A tyrosine, one of a neighbouring pair on a strand, marks the site examined on the target, an oxidoreductase from Chromobacteriaceae. The binder is a nanobody, numbered sequentially along its chain. All structures and binding changes are computed rather than measured.

Target sequence: MAMRKALCWLIGLCLSVPALAGGDPVVLTVSGKIGRFTDAKRGVYQFRDSDLGKLKQVSFTTSTSWTPSVRFSGPLVRDILAKVEAKGTMVRVLAINYYRYDISVDELGKQSVVLARRIDNKPFDVAHYGPLWLMYPLQTMPDADKGPPLDAKLVWQVEAMEVM

Starting nanobody: QVQLVESGGGLVQAGGSLRLSCTASGYTISTSRLAWYRQAPGKERELVAAIGIGGSTRYADSVKGRFTISRDNTKNTVSLQMDSLKPEDTAVYYCNAFRVVSGSGTQEMFWGQGTQVTVSS

Modelled complex:
Amino acid sequence: MAMRKALCWLIGLCLSVPALAGGDPVVLTVSGKIGRFTDAKRGVYQFRDSDLGKLKQVSFTTSTSWTPSVRFSGPLVRDILAKVEAKGTMVRVLAINYYRYDISVDELGKQSVVLARRIDNKPFDVAHYGPLWLMYPLQTMPDADKGPPLDAKLVWQVEAMEVM
Amino acid sequence: QVQLVESGGGLVQAGGSLRLSCTASGYTISTSRLAWYRQAPGKERELVAAIGIGGSTRYADSVKGRFTISRDNTKNTVSLQMDSLKPEDTAVYYCNAFRVVSGSGTQEMFWGQGTQVTVSS
């Protein structure tokens, strides 16, 4: 009640409310064996797109089984795990469509795995594998390491990670 | 080869109901994760509802309590019951299927062509 009246009153001043509320959604929720929380009652750390943008951005250009050669950009997963003080050895990567893949913290770090949030410097939506796509630097990997088993790890439409 | 065909869209007055249906051909949905997305003019496509292989469901906050996703593996269909419709539900609704290719683990995703839902005030 008071919030709706305040929003209606502030919508008379609406330049401040829509710009603050609509432009910066939560895009990634991290849970499990972590030491830092944005919501301690739920046991989670929530990243908005802007929060991911504050981490060091890593870029590389590669083709995938689903795209031609494009430039992927985003933070390293190891930097995300460091931000939340991850204390486990495995990460379950969860997609919007319930697809999931478990990858060790060691592999995510050693392979310099990125959580891509930009393709060719632009955000991408769910119709185009977005908003977050787990991506290995495929252009630097031997052909013998690429193929269907690796493709299974390139989880698109990522919404959550659970540290285990 | 794989096709998803939506039906059941149309024009309805606010407060009304529609039931969308999506039938798969060229493959069997029993091993697929299924979803409905929607896209209003000038907006990005957004998840409306999803249903897992085991029947677990998820809904967008804006439709929770009003929409129900269901699957019928024997009819090779996924459905979306939409009740208490509002003008802001006006969009093209897309059926989506996701599978992991047996043996390889490769992800595949399929989209239907969409069905228009228009909710008049």

Step 1 makes R33I in CDR1 and R58K in CDR2. The starting nanobody has no reliable placement on the target, so neither arginine has assignable contacts. The mutations greatly boost predicted affinity and give the new working design. I33 rests against target N97, Y98 and Y99. K58 forms a salt bridge with target E159, hydrogen-bonds to the I96 backbone, and meets Y98 through both packing and a backbone hydrogen bond. A compact hydrophobe plausibly suits the tyrosines and a lysine the acid, but neither mutation can be credited alone.

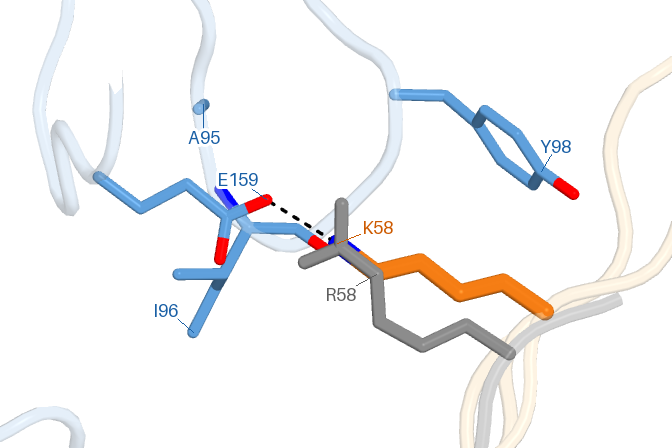
R58K, with the old side chain in gray, the new in orange, and target A95, I96, Y98 and E159 in blue. Here and below, any dashes link polar atoms that lie close in one sampled model; the description keeps to bonds found in a majority of the models.

Step 2 pairs S56T in CDR2 with G105L in CDR3. S56 grazes target Y98, and G105 grazes P148 and A152. The pair is predicted to weaken the interaction severely and is dropped. No dependable complex emerges, possibly because the loop needs the small size or flexibility of glycine.

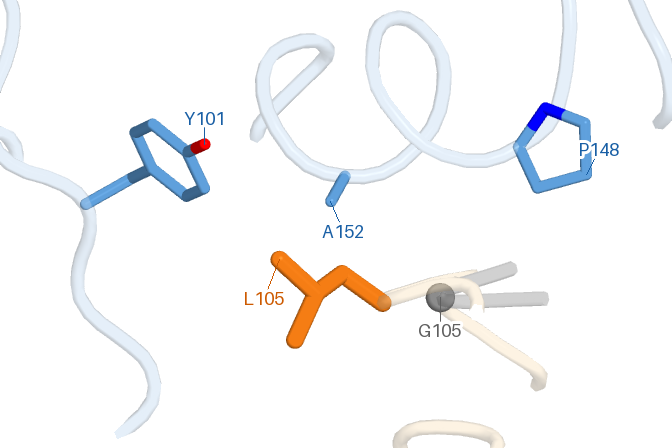
G105L beside the target's Y101, P148 and A152.

Step 3 makes T57A and K58R in CDR2. Both old residues form backbone hydrogen bonds with target Y98, and K58 also engages I96 and E159. Predicted affinity is compromised, and the working design stands. Arginine keeps the salt bridge, the I96 bond and the Y98 packing, but both backbone bonds to Y98 disappear. Keeping the positive charge thus seems insufficient to preserve this segment's fit.

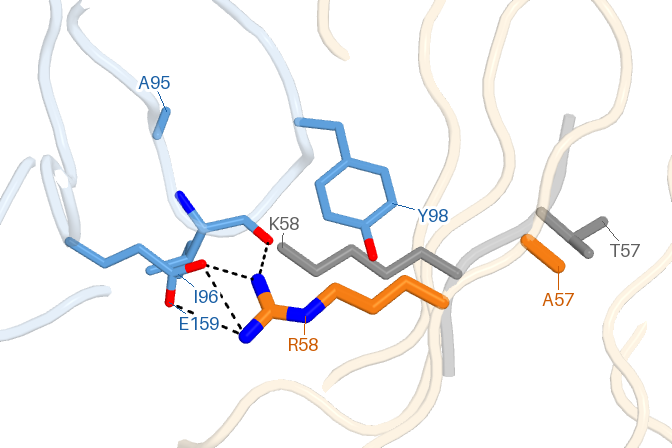
K58R and T57A near target A95, I96, Y98 and E159.

Step 4 tries I33W and K58N, replacing the isoleucine on target N97, Y98 and Y99 and the lysine paired with E159. If these mutations were made, binding would probably be much poorer, so neither is kept. The nanobody no longer has a clear placement. Tryptophan may be too bulky, while asparagine is short and cannot form a salt bridge.

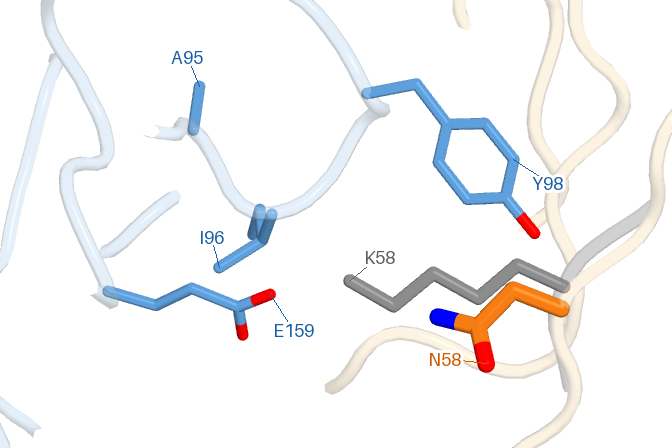
K58N near target A95, I96, Y98 and E159.

Step 5 combines S56A with V101Y in CDR3. S56 only brushes target Y98, and V101 has no lasting contact. Predicted binding far surpasses that of the working design, and both mutations carry forward. A56 makes no stable contact, whereas binder Y101 lies against the helical target residues P148, P149 and A152. Aromatic rings stack well on proline, which may explain the gain, although V101Y is not tested alone. Elsewhere, binder Q107 trades packing for a hydrogen bond with target Y99, T57 loses its bond to target Y98, and S104 stops packing against target P148.

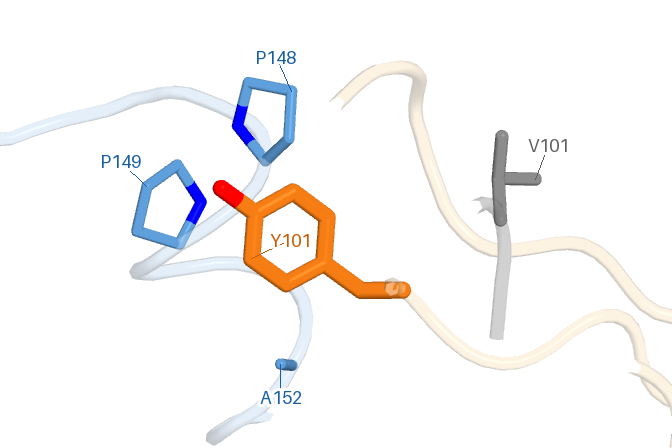
V101Y with target P148, P149 and A152.

Step 6 introduces Y101R and Q107E in CDR3. Y101 covers the target's proline patch, while Q107 makes a backbone hydrogen bond to target W66, bonds to Y99 and rests on A152. Modelled binding after the change is sharply reduced, and the pair is discarded. No clear complex forms, perhaps because charged groups suit this largely nonpolar surface poorly.

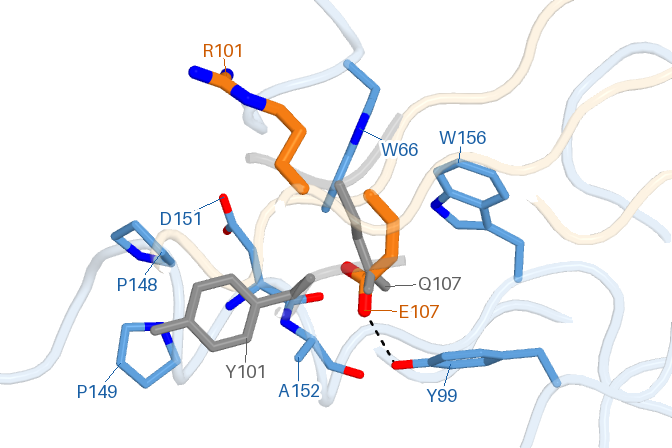
Q107E and Y101R among target W66, Y99, P148, P149, D151, A152 and W156.

Step 7 makes K58F and, in CDR3, T106L. K58 engages target I96, Y98 and E159, while T106 skims S65, W66, P148 and D151. The mutations heavily compromise predicted affinity and are not retained. The binding geometry becomes uncertain, plausibly because phenylalanine supplies neither the charge nor the side-chain hydrogen bond of lysine.

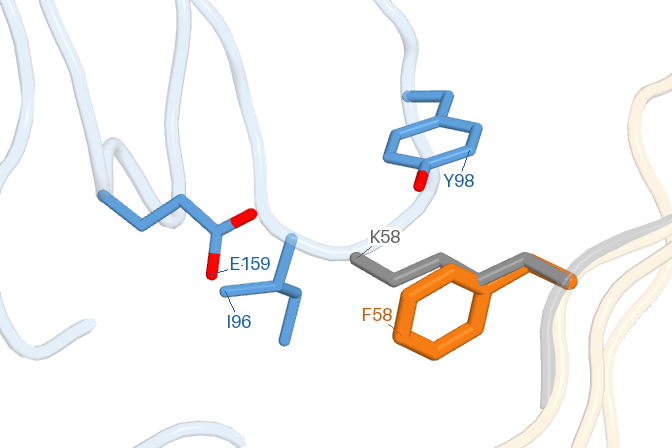
K58F, overlaid on the earlier design's pose, with target I96, Y98 and E159.

Step 8 pairs F98K with Y101R in CDR3. Binder F98 sits against target Y99 and W156, and binder Y101 against P148, P149 and A152. The expected effect is a far weaker interaction, so the working design stays. The variant finds no convincing placement. Exchanging two rings for flexible cations probably sacrifices hydrophobic packing.

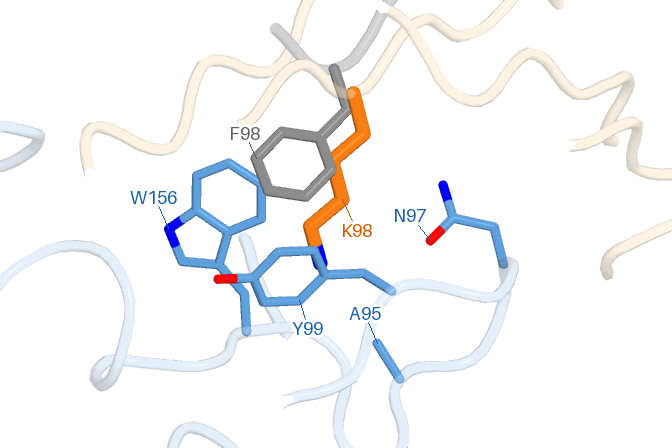
F98K with target A95, N97, Y99 and W156.

Step 9 makes T31S in CDR1 and E108D in CDR3. T31 has no persistent contact, and E108 lightly touches target W66 and W156. Predicted affinity is improved, and this variant becomes the working design. S31 likewise has no steady partner, and D108 brushes the same tryptophans. Each side chain loses a carbon, but the contacts do not explain the gain.

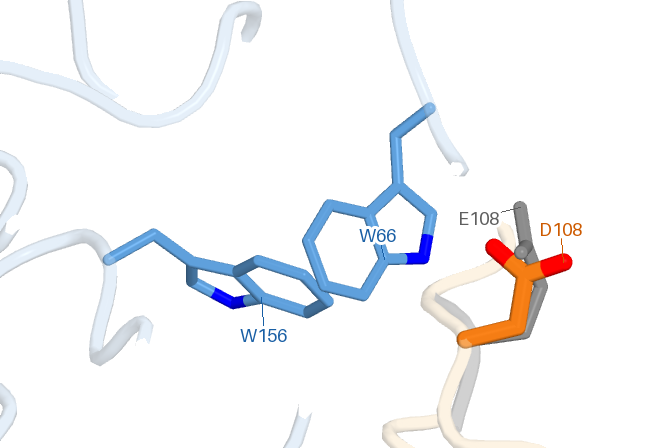
E108D beside target W66 and W156.

Step 10 tries I33V and K58Y. I33 now lies on target N97 and Y99, and K58 still engages I96, Y98 and E159. With these mutations, binding would probably be badly compromised, and they are set aside. No reliable complex is predicted. Tyrosine can donate a hydrogen bond but lacks the positive charge, and valine may reach less far across the strand.

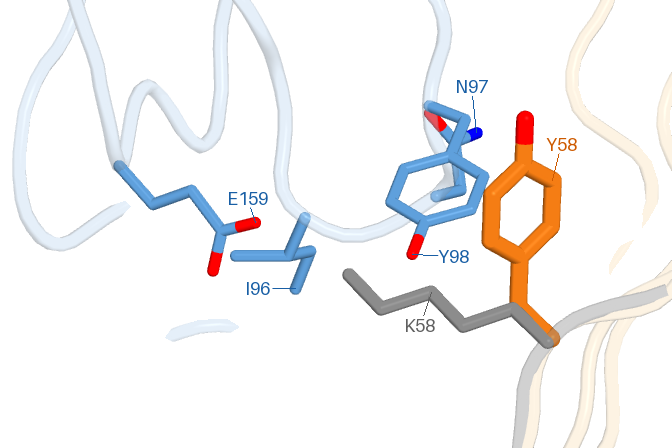
K58Y, overlaid on the earlier design's pose, with target I96, N97, Y98 and E159.

Step 11 combines K58F with V100M in CDR3. K58 pairs with target E159, and V100 leans on target Y99. Predicted binding trails far behind that of the working design, which is retained. The placement is again unresolved. A second large loss with K58F points toward the missing lysine, although methionine may also contribute.

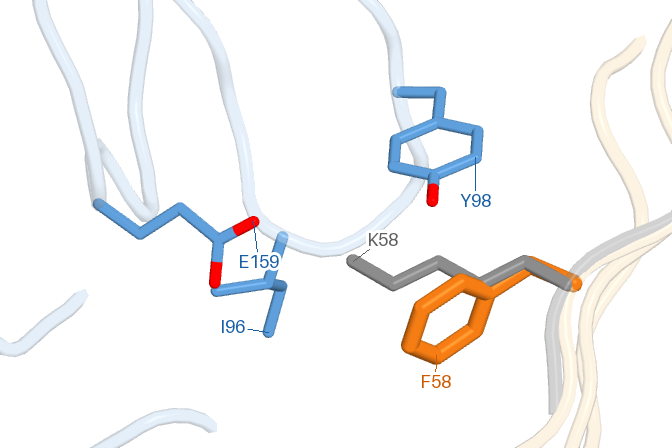
K58F, superimposed on the earlier design's pose, near target I96, Y98 and E159.

Step 12 makes Y101L and G105I. Binder Y101 spans target P148, P149 and A152, and G105 just reaches P148. Computed binding afterwards is greatly reduced, and neither mutation is kept. L101 contacts only P148, and I105 finds no steady partner. Leucine seems unable to cover the patch as the flat ring does, and losing glycine may also strain the loop.

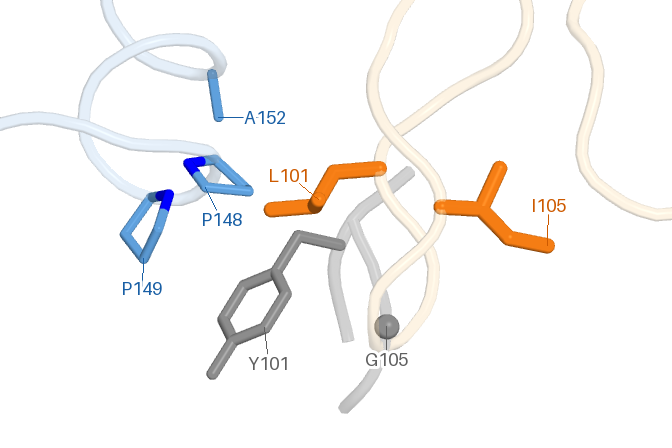
Y101L and G105I with target P148, P149 and A152.

Step 13 pairs A50D in CDR2 with F98H. A50 rests on target N97, and F98 on Y99 and W156. The mutations cut predicted affinity steeply and are dropped. H98 keeps both aromatic partners and adds a hydrogen bond to target N97, while D50 only grazes N97 and Y98. The nanobody shifts: its T106 settles against target P148, but K58 loses the salt bridge and its W111 leaves target V126. The added polar contact apparently cannot offset this rearrangement.

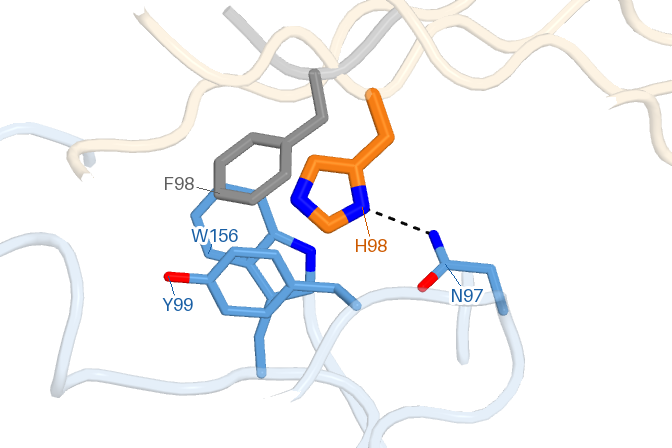
F98H with target N97, Y99 and W156.

Step 14 introduces I33F and D108N. I33 contacts target N97 and Y99, and D108 skims W66 and W156. The pair weakens the modelled interaction greatly, leaving the working design in place. F33 lies on target Y98 instead, while N108 keeps the same light contacts. Binder V100 loses target Y99 and binder Y101 loses both prolines, suggesting that the larger ring or the lost charge unsettles CDR3.

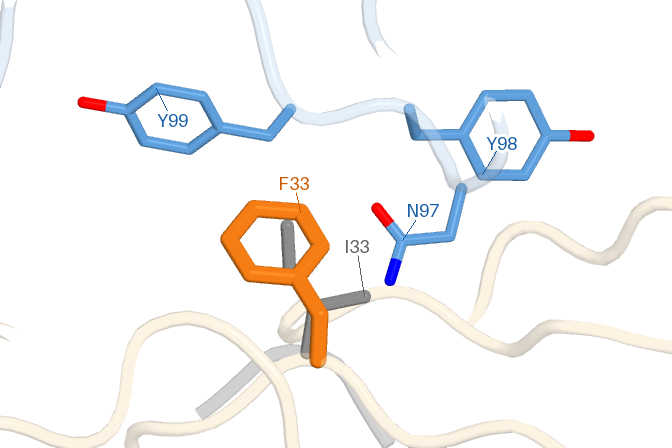
I33F with target N97, Y98 and Y99.

Step 15 makes K58W and Y101W, replacing the binder's partners for target E159 and the proline patch. Predicted affinity is severely compromised, and the variant is discarded. It has no well-defined placement. The lost charge could account for this, so whether position 101 tolerates tryptophan remains open.

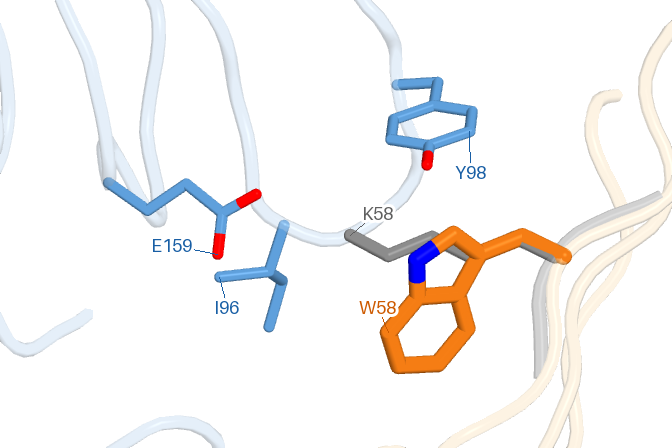
K58W, overlaid on the earlier design's pose, with target I96, Y98 and E159.

Step 16 combines I33V with D108L. I33 lies against target N97 and Y99, and D108 brushes W66 and W156. If these mutations were made, binding would probably be much weaker, and they are not adopted. V33 retains only N97, while L108 still skims the tryptophans. Binder T57 and K58 regain backbone bonds to target Y98, and F98 gains target N97, but V100 and Y101 again lose their packing on target Y99 and the prolines. That packing seems to matter more than the recovered bonds.

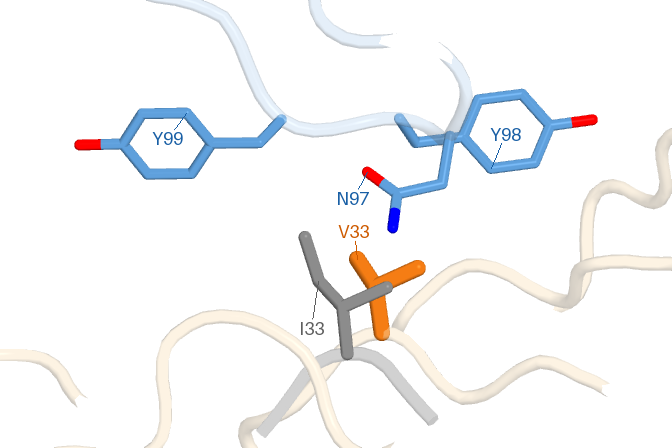
I33V with target N97, Y98 and Y99.

The best design overall is that of step 9, which carries T31S, R33I, S56A, R58K, V101Y and E108D and is predicted to bind far better than the start, through a well-defined interface.

Final nanobody: QVQLVESGGGLVQAGGSLRLSCTASGYTISSSILAWYRQAPGKERELVAAIGIGGATKYADSVKGRFTISRDNTKNTVSLQMDSLKPEDTAVYYCNAFRVYSGSGTQDMFWGQGTQVTVSS

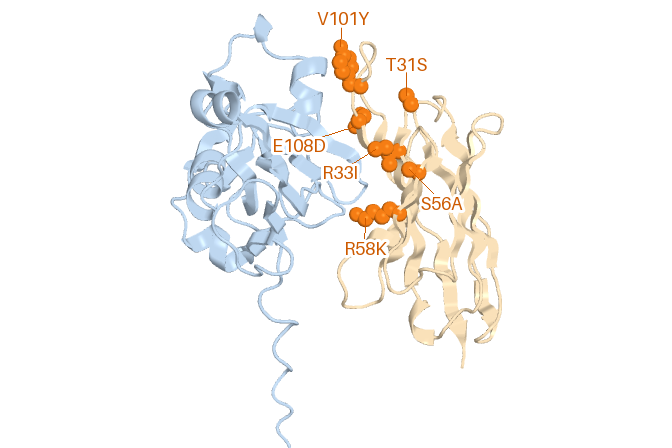
The whole final complex, with the target in pale blue, the binder in pale orange and the side chains that differ from the start as orange spheres.

Against this target, the predictions favor lysine at binder position 58 to meet target E159 and the I96 backbone, and isoleucine at 33 over target N97 and Y99. In CDR3, they favor phenylalanine at 98 against target Y99 and W156, valine at 100 on Y99, tyrosine at 101 across the proline patch, and glutamine at 107 bonding to W66 and Y99. Binder Y37, R45, M109 and W111, never varied, extend the interface over target loop residues I96, V126, A127, Y129 and W156.

Because every mutation comes paired, the cautions for single positions are inferences. The predictions disfavor uncharged residues at binder position 58, aromatic or shorter side chains at 33, bulk in place of glycine at 105, and charged or polar replacements at the packing positions 50, 98 and 101.